# Editing a nanobody against a ribonuclease P protein

The target is the ribonuclease P protein component from Bacteroidales: MVNKRYSLSKEERLSWKRYIDQLFAEGQSFVAFPLRVVYLPLEEQMQAPVSILISVSKKKFKRAVKRNLIKRQVREAYRVRKYDLIDPLTEKDKRMLVAFLYLDKEIHPFSDIEKAMTKALNILRDKA

Our starting nanobody, numbered sequentially along its chain, is: EVQLLESGGGEVQPGGSLRLSCAASGFTISSNFMSWYRQAPGKQREWVSTIDPGGNTTYAESVKGRFTISRDNAKNTLYLQMSSLRAEDTAVYYCARLEIIISILDPDFKEVWGQGTLVTVKP

Here is the predicted structure of the unmutated complex.
């Protein structure tokens, strides 16, 4: 039975320092407010087609509970639409590193994050 | 110590052009994501343009085709060439550096800002 998973696996989490360094040294960026999106297409170098990280500024949000709320919202928005990016990359046998940086000092409702993520994933698909 | 110093602002007629400069010290602009932001009176600061370490440029939709971000790595200076200026472009323009802070637990970032330079497009 074909079964797409909407949870985020360990391989979909960008946590390896070498890749993070590479992403920010060589990556490209755009803004889908309130998100800055930094991305780097890769050839067959990693197990998952897309690996993501989500960052919320500790300077703007000193309390971890607020940063974790924002991270959960961004993660959820990505998770439910992730195959819009994963499927085209898989068809082309390509990989991508992505960082989502939360730019605003205010907490946005989830609907704003959904709209931003939809825009971001459409742009990222075009860059694949 | 990290410093960003904007210059080149002033008054201009609609349809006119200005070139903004941002002299950077304490770091190398070619190794960083460098951006322009602007803040109109009574409004929130908004992103205008970014040049990435590899030289790729991106623009807010409201300025595409009118503004050009560039840099001179030898002078460690960021530029914003503005043309076809409109009244809604009136704002204080800020140069910004995106600093990525990689930690064992949670990658972080911060933005370092200049003091800004005022651009006024007369009605």

Every structure and binding effect here comes from prediction rather than measurement.

## Round 1: P53Y and L98M

We begin with P53Y in CDR2 and L98M in CDR3. The binder's Pro53 rests against target Ala25, and its Leu98 against target Leu101.

Predicted affinity falls, so the starting design remains our incumbent, the best so far. Tyr53 adds contact with target Glu26, but Met98 trades Leu101 for Arg36, and binder Phe33 loses target Phe24. Poorer hydrophobic packing may be responsible, though we cannot separate the edits.

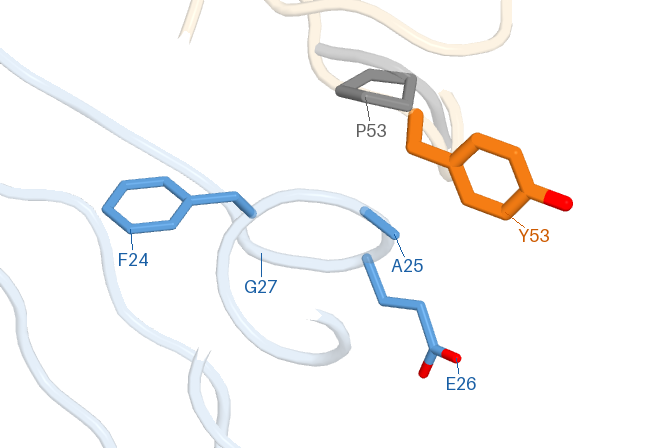
P53Y beside target Ala25 and Glu26, with the old side chain gray, the new one orange and target residues blue. Each close-up shows one of several predicted models, with close polar atoms joined by dashes; a bond that most other predictions lack is treated as absent in the text.

## Round 2: S35W and F109R

Next come S35W and F109R. Ser35, in CDR1, only grazes target Arg36. Phe109, in CDR3, lies against target Ser55, Val56, Ser57 and Leu101.

Predicted affinity falls sharply. The variant cannot be placed reliably, so we have no contacts to interpret. Crowding from tryptophan and an unwelcome charge from arginine are both plausible.

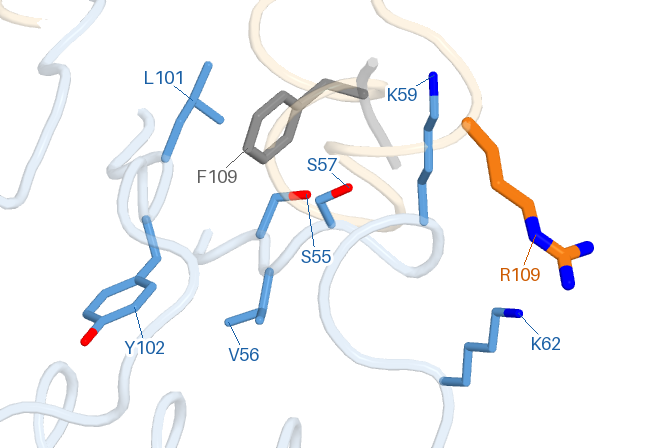
F109R, laid onto the earlier design's pose, near target Ser55, Val56, Ser57 and Leu101.

## Round 3: P107E

Now consider P107E. This CDR3 proline makes a backbone hydrogen bond to target Ser55.

The result is a fall in predicted affinity. Glu107 keeps that bond, touches target Leu53 and forms salt bridges with Arg13 and Lys71. However, binder Glu111 loses its bridge to target Lys60. The new pairings may not repay the cost of stripping water from a carboxylate near hydrophobic residues.

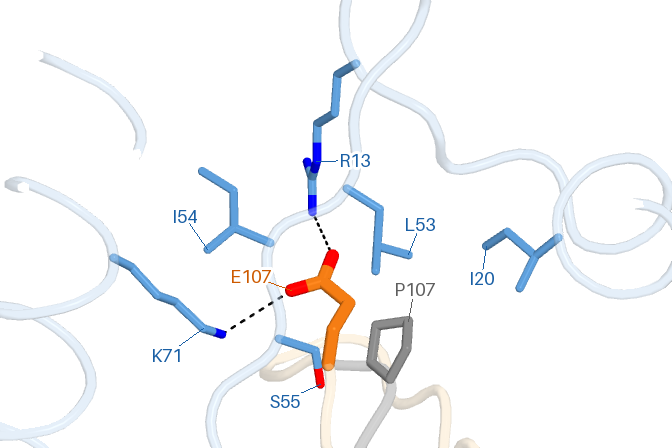
P107E among target Arg13, Leu53, Ser55 and Lys71.

## Round 4: P107V

P107V replaces the same proline, again starting from that backbone bond to target Ser55.

Predicted affinity rises, and this variant becomes the incumbent. Val107 preserves the bond while nestling against target Ile20, Phe24 and Leu53. A compact nonpolar side chain apparently suits this patch, even though binder Asp106 gives up its salt bridge to target Lys71.

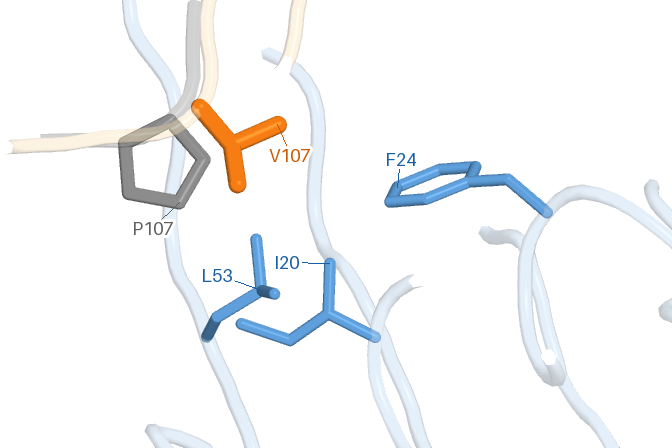
P107V with target Ile20, Phe24 and Leu53.

## Round 5: D52K

D52K reverses a charge in CDR2. Asp52 sits against target Gly27 and Gln28 and hydrogen-bonds to the backbone of Ser29.

We see a steep fall in predicted affinity. Lys52 retains only the Gly27 contact, and binder Phe33 and Asn56 lose contacts too. Lysine is longer and cannot accept a hydrogen bond as aspartate does, which probably disrupts this close fit.

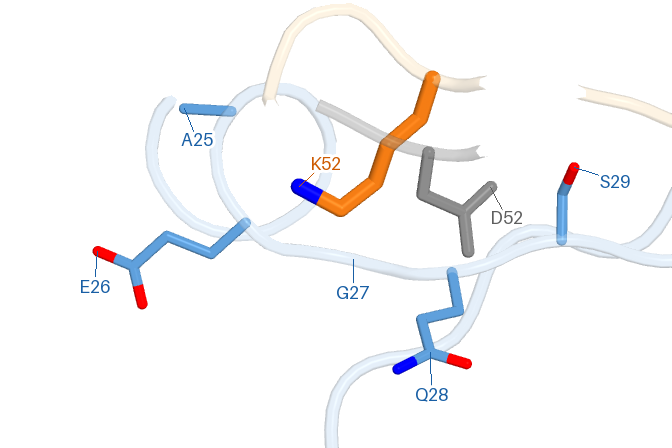
D52K beside target Gly27, Gln28 and Ser29.

## Round 6: S35E

Back in CDR1, we have S35E. In the incumbent, Ser35 hydrogen-bonds to target Arg36.

Here predicted affinity falls. Glu35 forms a salt bridge with Arg36, but binder Phe33, Trp47 and Thr58 lose contacts with target Gly27, Phe30 and Ser29, respectively. Making room for the longer side chain may displace its neighbors.

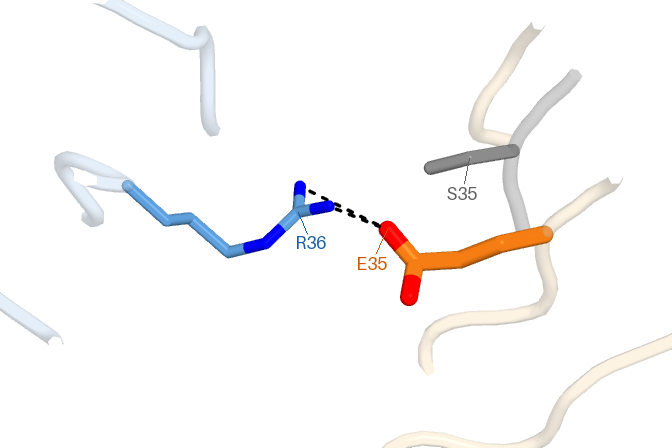
S35E and target Arg36.

## Round 7: T50S

T50S removes a methyl group from CDR2's Thr50, another hydrogen-bond partner of target Arg36.

Predicted affinity is essentially unchanged, and the incumbent keeps threonine. Ser50 makes the same bond, although the binder's framework Tyr37 loses its own bond to Arg36. The hydroxyl seems to matter more than the methyl.

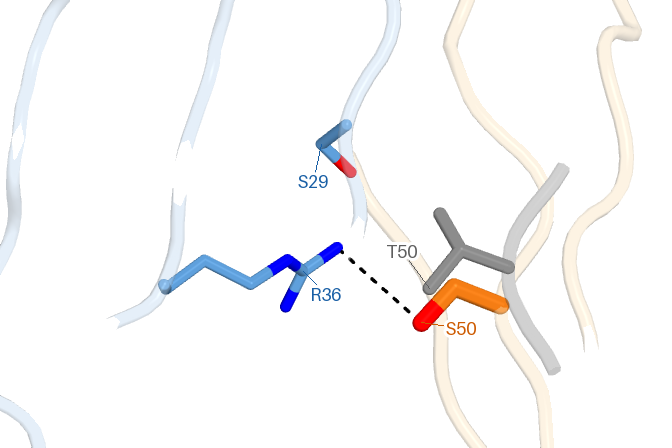
T50S near target Ser29 and Arg36.

## Round 8: G54R

G54R puts a long side chain on a CDR2 glycine that has no consistent contact with the target.

Predicted affinity rises, so we carry Arg54 forward. It reaches target Glu26, with no contacts lost elsewhere. Arginine's length and broad, positively charged tip plausibly suit this acidic residue.

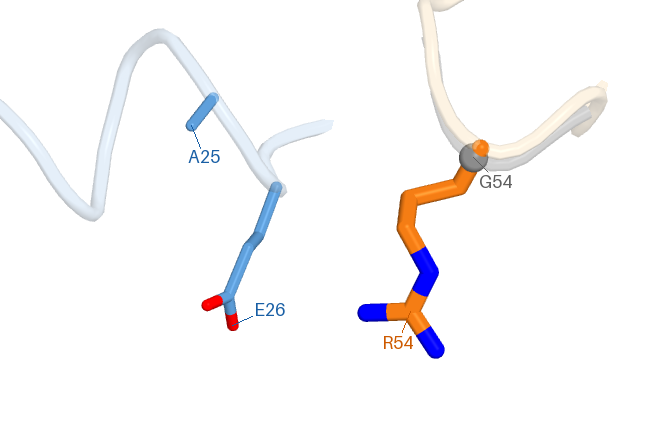
G54R beside target Ala25 and Glu26.

## Round 9: F33R and L98V

This round pairs F33R with L98V. In CDR1, Phe33 spans target Phe24, Gly27, Gln28, Ser29 and Val38, while binder Leu98 meets target Leu101.

Together they bring a large fall in predicted affinity. Arg33 hydrogen-bonds to Ser29 and the Gly27 backbone, but the ring's packing is gone, and the shorter Val98 scarcely reaches target Arg36 or Leu101. Lost nonpolar contact at either position could explain this.

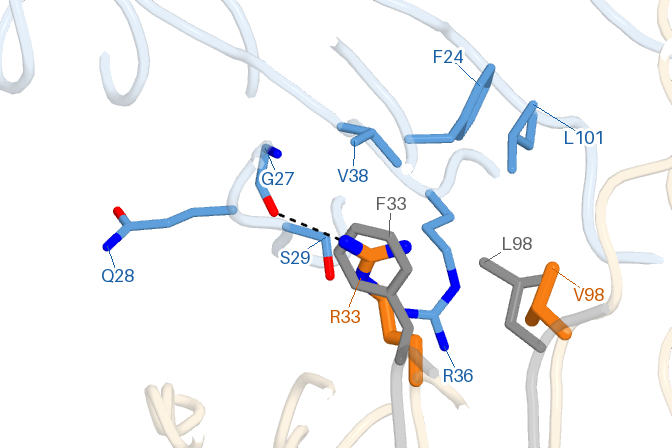
F33R and L98V with target Phe24, Gly27, Ser29, Val38 and Leu101.

## Round 10: P53R and T58N

P53R and T58N both lie in CDR2. Pro53 now just brushes target Phe24 and Ala25. Thr58 touches target Ser29 and hydrogen-bonds to its backbone.

With this pair, predicted affinity rises, and both edits join the incumbent. Arg53 settles against Ala25. Asn58 keeps the Ser29 contacts, touches target Phe30 and hydrogen-bonds to Tyr39 and Lys127. An amide, able to donate and accept hydrogen bonds, looks well suited here, but the credit belongs to the pair.

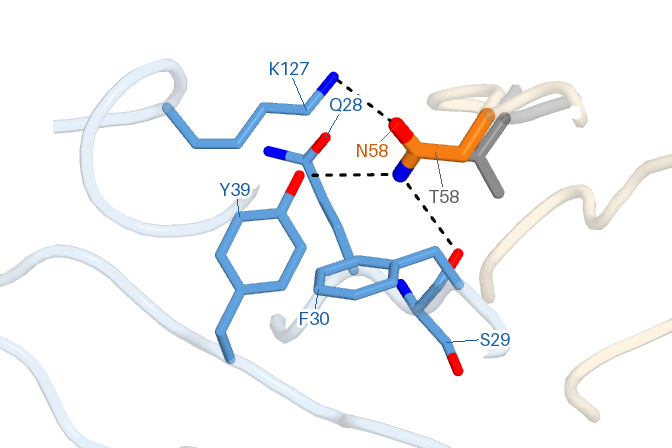
T58N among target Ser29, Phe30, Tyr39 and Lys127.

## Round 11: T50E

With T50E, we return to the threonine that hydrogen-bonds to target Arg36.

Predicted affinity falls a long way. Glu50 makes a salt bridge to Arg36 and a hydrogen bond to target Ser29, yet binder Asn58 loses its packing against Ser29 and Phe30. As at position 35, glutamate may be too large for a site that suits a small hydroxyl side chain.

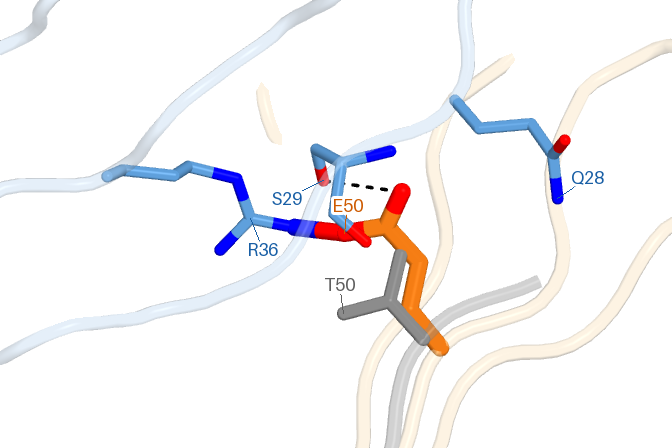
T50E near target Gln28, Ser29 and Arg36.

## Round 12: D106Q and F109L

Over in CDR3, take D106Q and F109L. Asp106 now forms a salt bridge with target Lys58, and Phe109 covers target Ser55 through Ser57 and Leu101.

The fall in predicted affinity is large. Gln106 touches Lys58 without the charge pairing, Leu109 retains only Leu101, and binder Leu98 and Val107 lose some packing. The missing charge, the missing ring or both could be responsible.

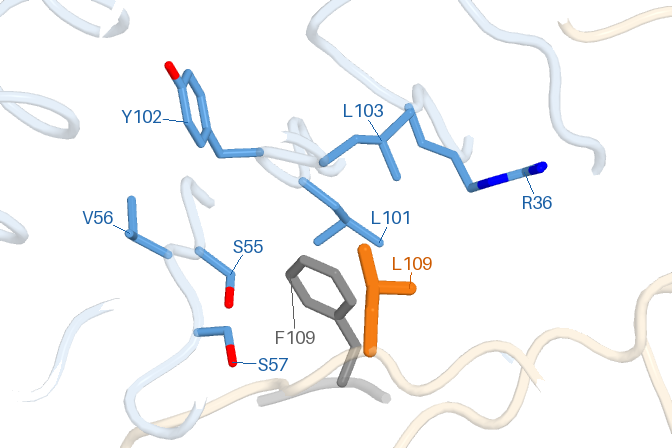
F109L with target Ser55, Val56, Ser57 and Leu101.

## Round 13: R54K and F109H

Now R54K accompanies F109H. The incumbent's Arg54 has a salt bridge with target Glu26, while Phe109 occupies its patch beside target Leu101.

Predicted affinity falls steeply. Lys54 leaves Glu26 for target Gln28. His109 keeps the ring's contacts and adds hydrogen bonds to target Ser55, Ser57 and Tyr102. Farther away, binder Tyr37 and Thr50 lose their bonds to target Arg36, suggesting a shift in fit that outweighs the local gains.

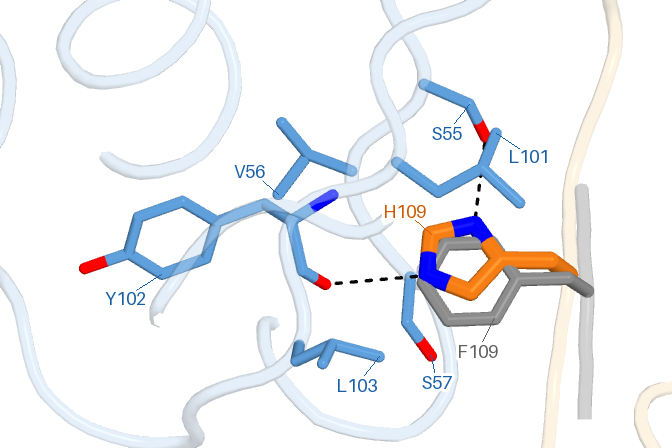
F109H beside target Ser55, Ser57, Leu101 and Tyr102.

## Round 14: R54H

R54H changes only the arginine paired with target Glu26.

On its own, this edit makes predicted affinity fall. His54 hydrogen-bonds to the target backbone at Glu26 and Gly27 and touches Gln28, but the salt bridge disappears and binder Phe33 loses some packing. Shorter and mostly neutral, histidine probably cannot stand in for arginine.

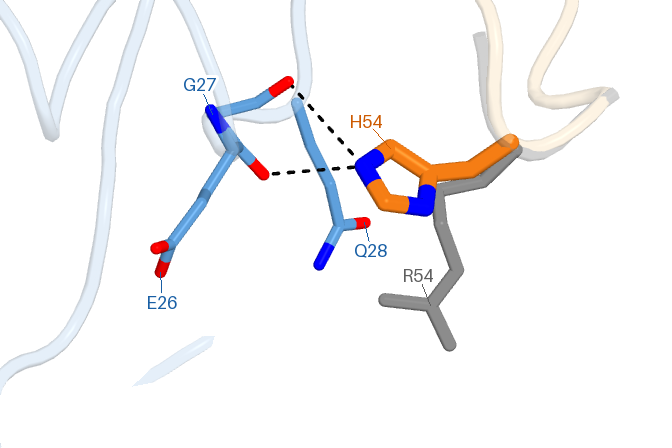
R54H, with the old binder laid onto the new pose, near target Glu26, Gly27 and Gln28.

## Round 15: R54A and F109H

Here we combine R54A with F109H, again replacing the partner of target Glu26 and the ring beside target Leu101.

Predicted affinity falls, though less than in round 13. Ala54 makes a backbone hydrogen bond to target Gln28, His109 repeats its contacts, and the same bonds to target Arg36 vanish. Since alanine fares better than lysine alongside His109, positive charge alone seems insufficient at position 54.

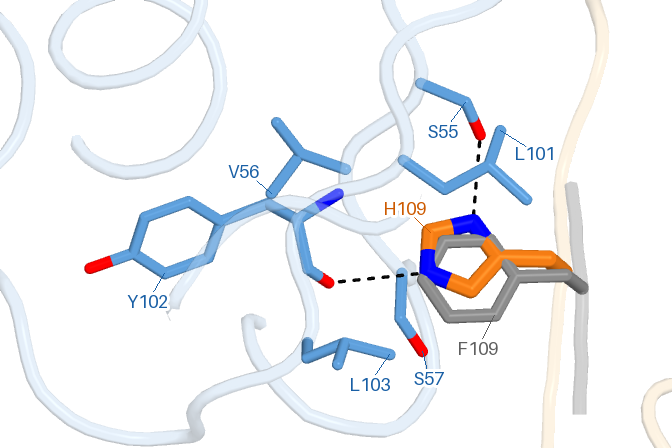
F109H among target Ser55, Val56, Ser57, Leu101 and Tyr102.

## Round 16: N56S

N56S shortens a CDR2 residue that leans on target Gln28.

Predicted affinity holds about level, and the incumbent keeps asparagine. Ser56 still touches Gln28, so that contact apparently does not require the amide.

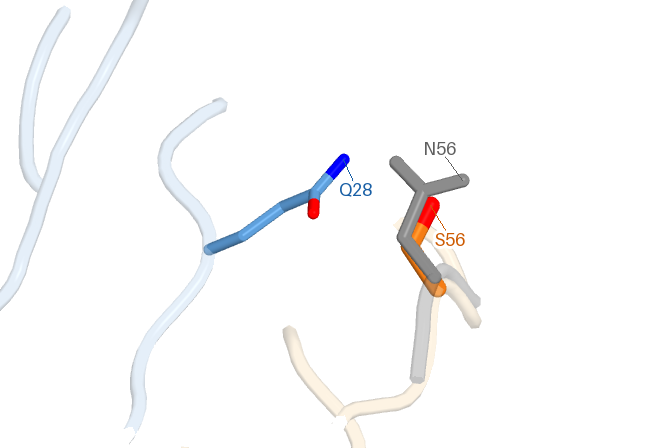
N56S beside target Gln28.

## What this target wants from a binder

The best design carries P53R, G54R, T58N and P107V, with a confidently modelled interface and predicted affinity far above the start: EVQLLESGGGEVQPGGSLRLSCAASGFTISSNFMSWYRQAPGKQREWVSTIDRRGNTNYAESVKGRFTISRDNAKNTLYLQMSSLRAEDTAVYYCARLEIIISILDVDFKEVWGQGTLVTVKP

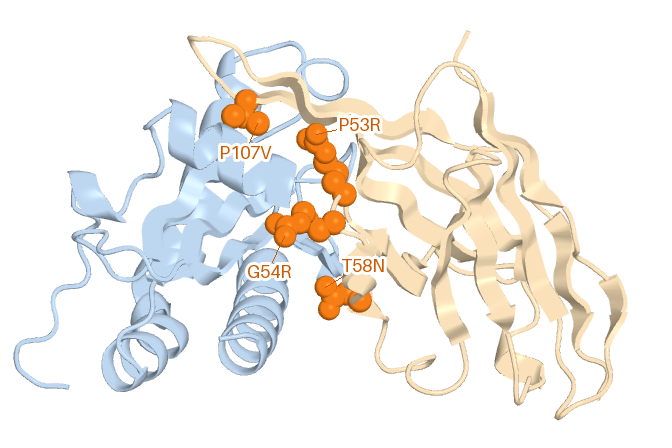
The whole final complex, with the target pale blue, the binder pale orange and side chains that differ from the start as orange spheres.

The predictions favor nonpolar packing, with binder Val107 against target Ile20, Phe24 and Leu53. They also favor keeping the binder's Phe33, Leu98 and Phe109, and its Asp106 opposite target Lys58, although those residues change only in paired edits.

Around that packing, they favor arginine at binder position 54 facing target Glu26, aspartate at 52 beside target Gly27 and Gln28, and the binder's Arg53 and Asn58 together. Target Arg36 appears best served by small hydroxyl side chains at binder positions 35 and 50, and position 56 accepts asparagine or serine.

The predictions argue against glutamate at binder positions 35, 50 and 107, lysine at 52 and histidine at 54. Each of those glutamates gains a salt bridge while predicted affinity falls, so weigh any new charge pair against the contacts it displaces.